# Refining a minibinder against a Sulfurimonas DUF255 protein

The target is a DUF255 domain-containing protein from Sulfurimonas, possibly a single domain of it. Its binding site combines an exposed strand edge, several loops and neighbouring helices.

Target sequence: MRKLLLIALLATLSFAQSYKDFARDYGYETVYSVAFAKAKKEKKPILMVQVTNYCPWCRKLEKKVLAKEKINTDIHKRFIPLIVNREEAVLPKRFTTPIVPVTYIIDYKDDTKFTKIMGYKNKKDFAHLIK

The starting minibinder has 64 residues, forming three strands, a long loop and a helix: MRKIYKDGNDYYYYDEDGNRVYLPSKGFQIADEVSEEDYERMERLARENDLEDAEANADWDAQQ

The predicted pose of the binder on its target:
């Protein structure tokens, strides 16, 4: 690739790591085993959001739903929040999904027990489903 | 035959392990390999969906 094309590609790759910026800004864990250990200690379920790098619906879920102050406060109160990128995450195989975004609410005593929410949900519907 | 249940605006079923699975009602994409054309289409659909969401979200905000 020519140097100009390589620079443009690197810039897009940097932008594609935005889920880590979200995790930092909104206090999400990014490593499954760490989140599960914390969930057991605090006796709270995990709310795991699974995304990919090039995913407009994932970005929309992050910005229009998860980043909203009321939603974020409620999530931190009731869950261990976790966001993972499917392209790089180390996860039990049971959390493999053909689509993104997907949200799991995972029991802290037994991580084979969960609720799975497939696809984007708006703020109203997401708030209802995580009650 | 799989039974489908309703919860608000969403539908769900129980998988073979008894776990609840809510069906996608709106935006999602295949988690693997995304063509440039598919990415642009999904981005447009996500923006168009903002208008539909605005009423539902305003409704929710009013009840908080």

All structures and outcomes here come from prediction, and none has been measured. Each variant is built on the best design so far and compared with it, and its substitutions are carried forward only if it ranks better.

## The strand edge and the helix

The first variant is N19H/D53N. Binder N19 hydrogen-bonds to the backbone of target T112 and F114. Binder D53 forms a salt bridge with target K60 and hydrogen-bonds to target Y120 and N122.

The variant ranks worse. H19 keeps the bond to T112 but loses the one to F114, and N53 makes no lasting contact. Asparagine has aspartate's shape without its charge, so the charge may matter, though either substitution could be responsible.

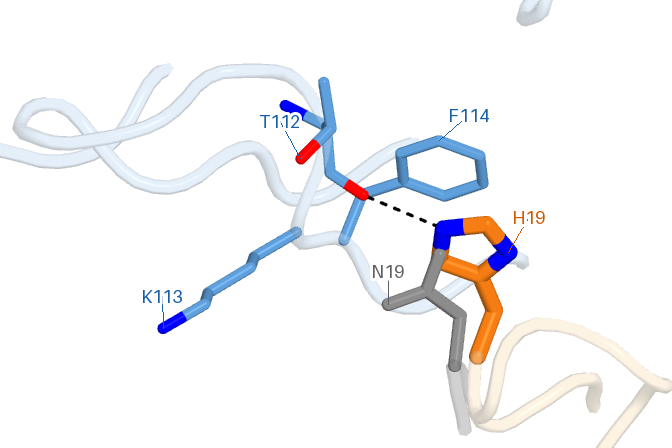
N19H beside target T112, K113 and F114, with the old side chain gray, the new one orange and target residues blue. These views use one predicted model apiece and draw its polar contacts as dashes; the discussion ignores those that don't recur across predictions.

E43D shortens a binder helix residue that rests on target P56. Predicted affinity is about unchanged. D43 still reaches the proline, so the extra length of glutamate seems unnecessary. The design keeps E43.

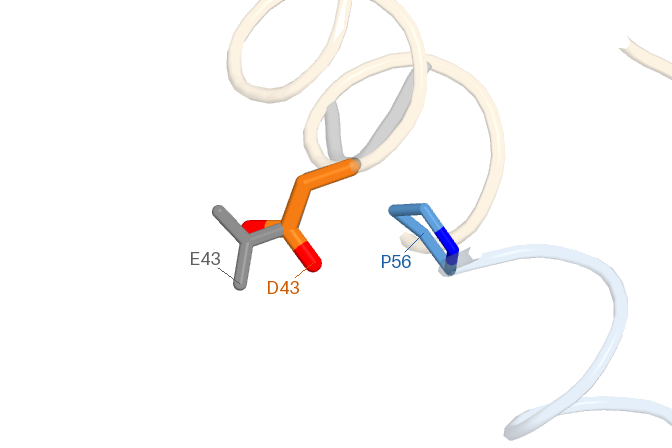
E43D beside target P56.

## The third strand, long loop and helix face

In R20H/Q29V, binder R20 starts out paired backbone to backbone with target K116. Binder Q29 hydrogen-bonds to the backbone of target Y54 and lies against target C55 and V100.

Predicted affinity falls sharply. H20 loses the strand pairing, and binder D7 and N9 let go of target H128 and D125. V29 keeps its backbone bond to V100, but has no polar side chain to offer Y54. The damage could come from either position.

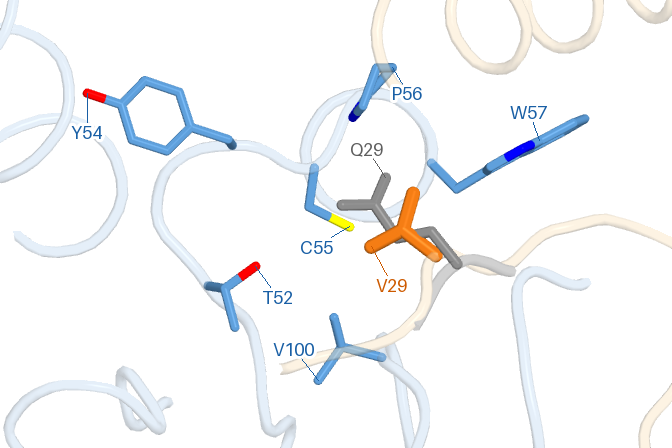
Q29V among target T52, Y54, C55, P56, W57 and V100.

A46H enlarges a binder helix residue that sits against target W57 and whose backbone accepts a hydrogen bond from target K60. This is predicted to destabilize the complex severely. H46 touches both residues, but the hydrogen bond disappears, as does the packing of binder Y39 on target Y54. The ring probably needs more room than this close approach allows.

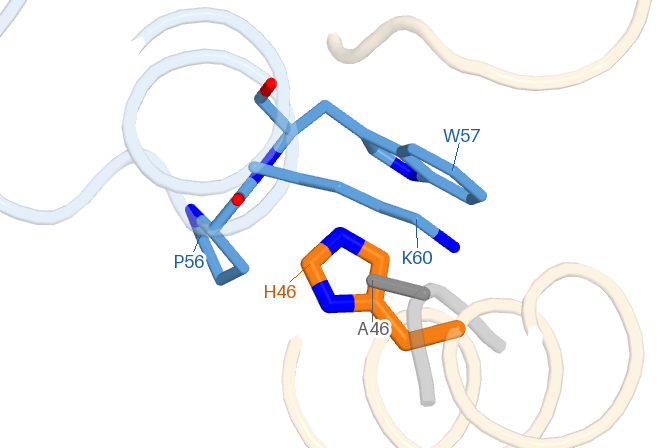
A46H beside target P56, W57 and K60.

D32G/L45E alters binder D32, a loop residue salt-bridged to target R86, and binder L45, which only grazes target W57. The pair is predicted to be helpful and is carried forward.

G32 gives up the salt bridge, and E45 remains peripheral, so the contacts do not explain the gain. Glycine may let the loop relax, or glutamate may suit an exposed helix position.

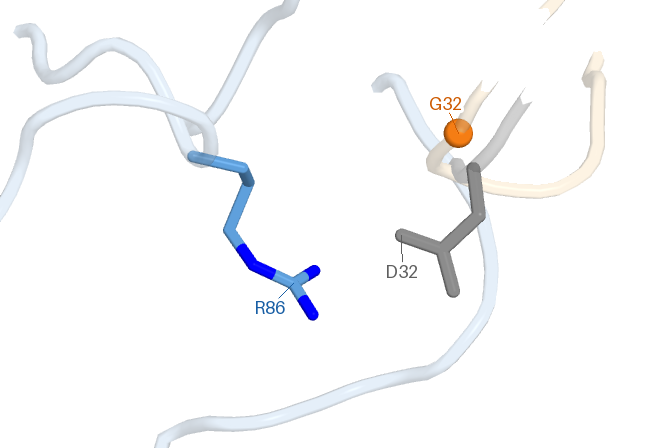
D32G beside target R86.

## The second strand and the long loop

Next comes D10T/V34P. Binder D10 touches target L129 and forms a salt bridge with target K121, but also lies near the negatively charged target D125. Binder V34 hardly reaches target Y54.

This variant ranks better and becomes the best design so far. T10 keeps only the L129 contact, shedding both the attraction and the repulsion. P34 now rests on Y54, as does binder E33. Relief of repulsion could help, as could a stiffer loop that sets proline against an aromatic ring.

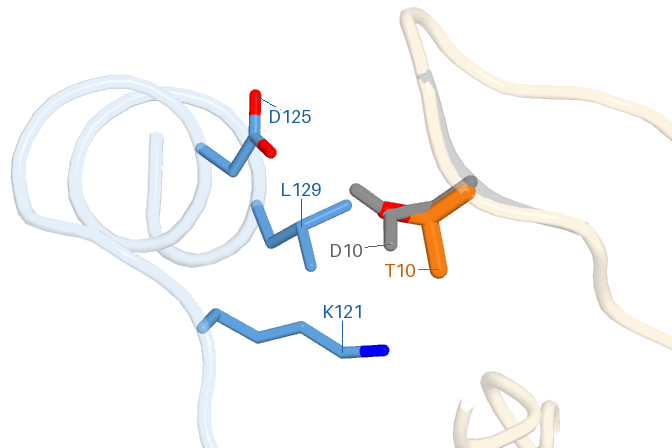
D10T beside target K121, D125 and L129.

A31I enlarges a binder loop residue that touches target R86 and shares a backbone hydrogen bond with target P98. The substitution is predicted to be harmless but no improvement, and A31 stays. I31 adds packing on target P98, I99 and V100, while binder P24 loses I99. More contact does not automatically make a better design.

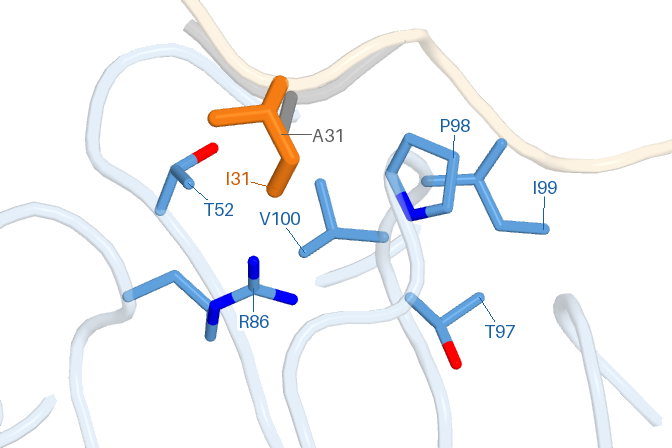
A31I among target T52, R86, T97, P98, I99 and V100.

A31V puts valine in place of the same alanine, by target R86 and P98. Predicted affinity rises, and V31 is retained. It keeps the alanine's contacts and adds packing on target P98 and I99, stopping short of V100. Binder P24 again loses I99. Valine plausibly fills this hydrophobic patch better than alanine and fits more easily than isoleucine.

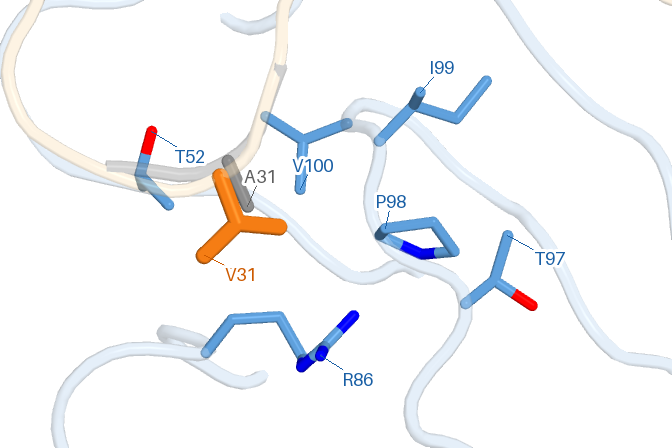
A31V among target T52, R86, T97, P98, I99 and V100.

## The strand edge and the surface around target P56 and K60

N19Q/N49Y lengthens binder N19, which bonds to the backbone of target T112 and F114. It also replaces binder N49, which lies on target W57 and hydrogen-bonds to target K60.

The combination is predicted to be harmful. Q19 preserves both backbone bonds, whereas Y49 stays on W57 but loses K60. That points tentatively to position 49, although N19Q is never tried alone.

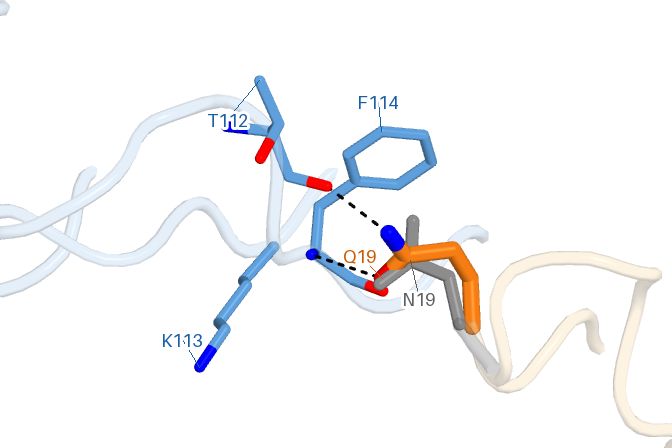
N19Q beside target T112, K113 and F114.

G32A/Y39M changes binder G32, which skims target T52 and E87, and binder Y39, which lies across target F15, Y54 and P56. It ranks far worse. M39 retains Y54 and P56 but misses F15, and A32 has no stable contact. A flexible methionine may cover this patch less well than a ring, or the loop may need glycine's backbone freedom.

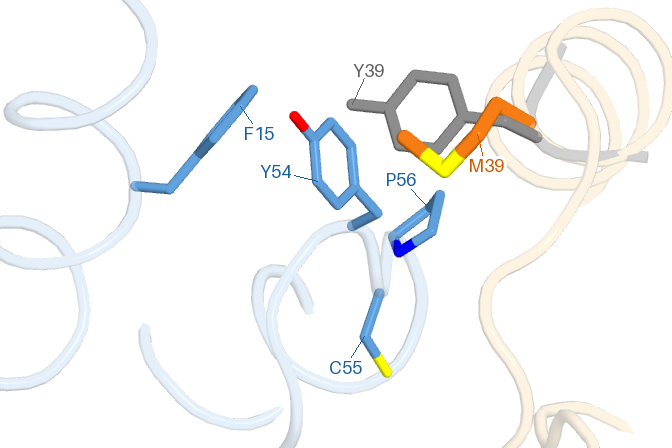
Y39M beside target F15, Y54, C55 and P56.

D53R/W60K places positive charges on the binder helix. Binder D53 links target K60, Y120 and N122, while binder W60 nestles among target K70, I71, K123, K124 and A127.

Predicted affinity drops steeply. Neither new side chain holds a contact, and the binder shifts on the target. Both are likely repelled by the target's lysines, and the broad packing surface of tryptophan is gone too.

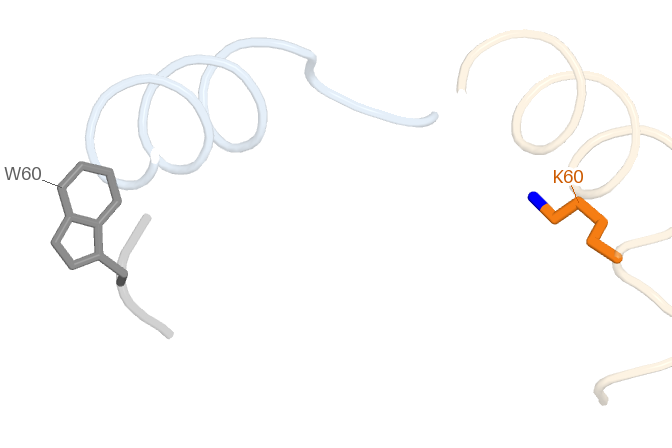
W60K, with the old binder laid onto the new pose and no target residue close enough to be drawn.

## The loop and helix around target Y120

L23E/G27P changes binder loop residues that bind through their backbones, L23 to target K121 and G27 to target Y120. The variant is predicted to destabilize the complex. E23 keeps its hydrogen bond, but P27 loses Y120 and touches target W57 instead. Proline lacks a backbone NH and restricts the chain's shape, which makes it the likelier cause.

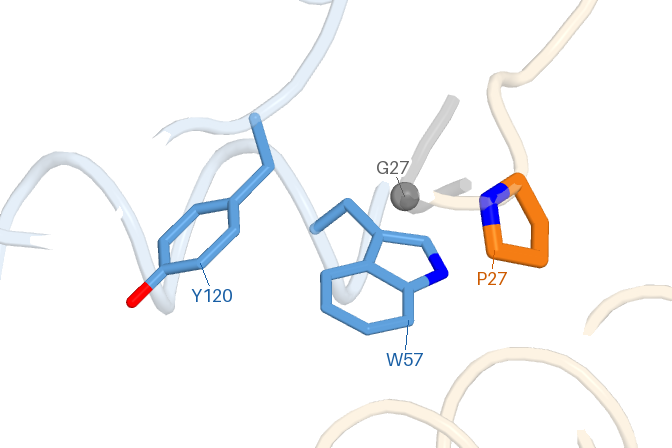
G27P beside target W57 and Y120.

In M42I/D53K, binder M42 initially lies on target P56 and W57, and binder D53 has its salt bridge to target K60. The result is a much worse ranking. K53 merely brushes target D125, and I42 ends up on target P98 and I99, suggesting a displaced helix. Charge reversal at 53 would explain this, but a branched residue at 42 may contribute.

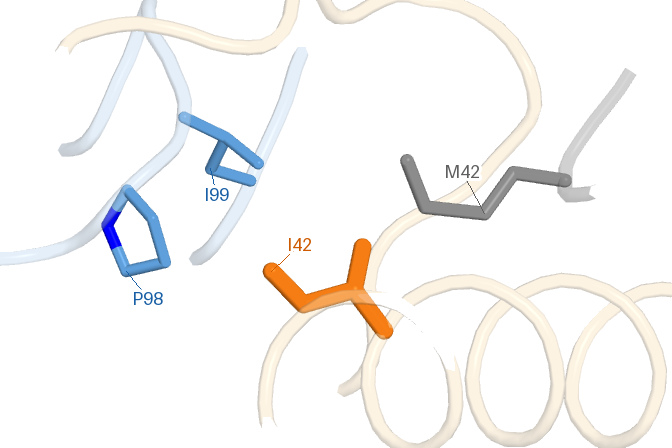
M42I beside target P98 and I99, with the old binder laid onto the new pose.

## The third strand and binder position 53

Y22D/D53Y removes binder Y22, which packs against target T115, I117 and L129 and pairs with the backbone of target K116 and M118. It also replaces binder D53, the partner of target K60, Y120 and N122.

The pair is predicted to be very harmful. No reliable binding arrangement emerges, so new contacts cannot be read. Putting a charge on a hydrophobic patch and a bulky ring in a polar site could each be costly.

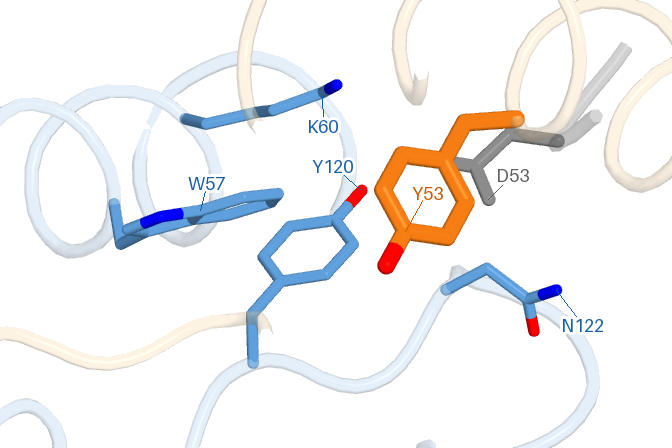
D53Y with target W57, K60, Y120 and N122.

G8S/R20D alters binder G8, at the fringe of target H128, and binder R20, paired with the backbone of target K116. Predicted affinity falls a long way. Neither new residue keeps a contact, and binder D7 and N9 again release target H128 and D125. The resemblance to the R20H variant suggests that arginine helps position the binder's sheet, although neither variant isolates it.

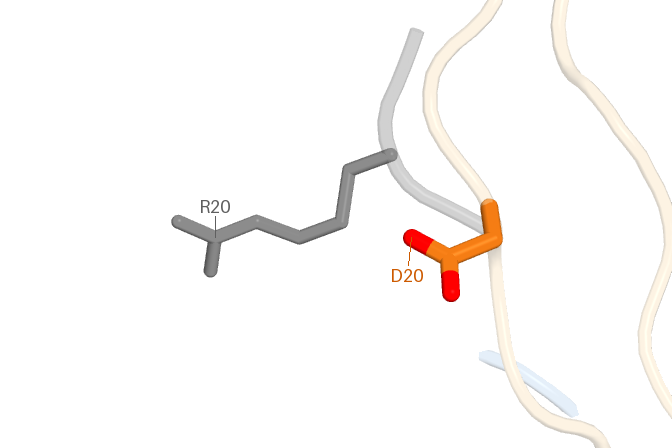
R20D, with the old binder laid onto the new pose and no target residue close enough to be drawn.

D53I changes only the binder aspartate that engages target K60, Y120 and N122. It ranks far worse. I53 finds no lasting partner, the binder shifts, and binder E33 and P34 leave target Y54. This isolates the importance of position 53, and every variant replacing its aspartate fares worse. A short, negatively charged hydrogen-bond acceptor appears to anchor the helix.

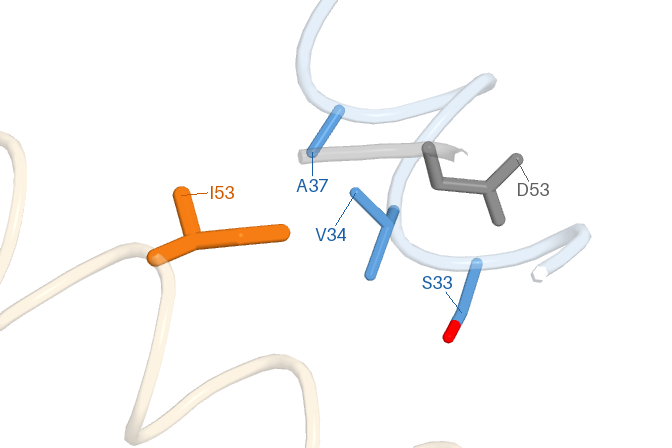
D53I, with the old binder laid onto the new pose, near target S33, V34 and A37.

## What this target wants from a binder

The best design overall carries D10T/A31V/D32G/V34P/L45E. It ranks far better than the start, and its interface is predicted with confidence.

Final sequence: MRKIYKDGNTYYYYDEDGNRVYLPSKGFQIVGEPSEEDYERMEREARENDLEDAEANADWDAQQ

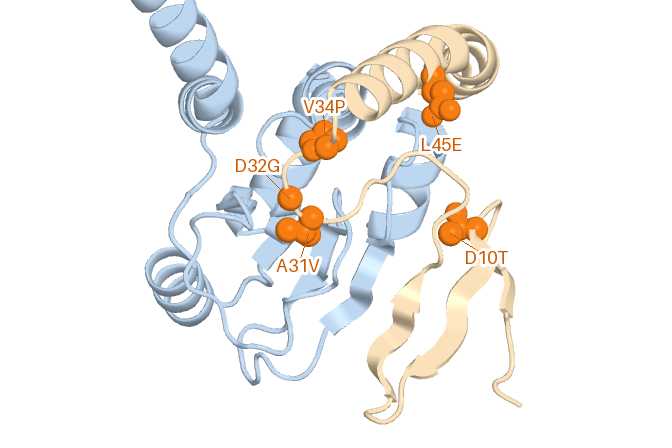
The whole final complex, with the target pale blue, the binder pale orange and side chains that differ from the start as orange spheres.

On the binder helix, the predictions favor aspartate at 53, facing target K60, Y120 and N122, and a small residue at 46 against target W57. Position 43 accepts either acidic residue. Evidence from paired substitutions also supports keeping Y39 and M42 over target P56, N49 beside target K60, and W60 among the target's lysines.

In the binder's long loop, the predictions favor valine at 31 against target P98 and I99. Less certainly, they favor glycine at 27 and 32, glutamine at 29 and proline at 34. In its sheet, they lean toward R20 and Y22 along the target's strand edge, and an uncharged residue at 10 near target D125.

The changes to avoid, by these predictions, are losing the aspartate at 53, crowding position 46, aiming positive charge at the target's lysines, and disrupting the backbone hydrogen bonds of the strand and loop.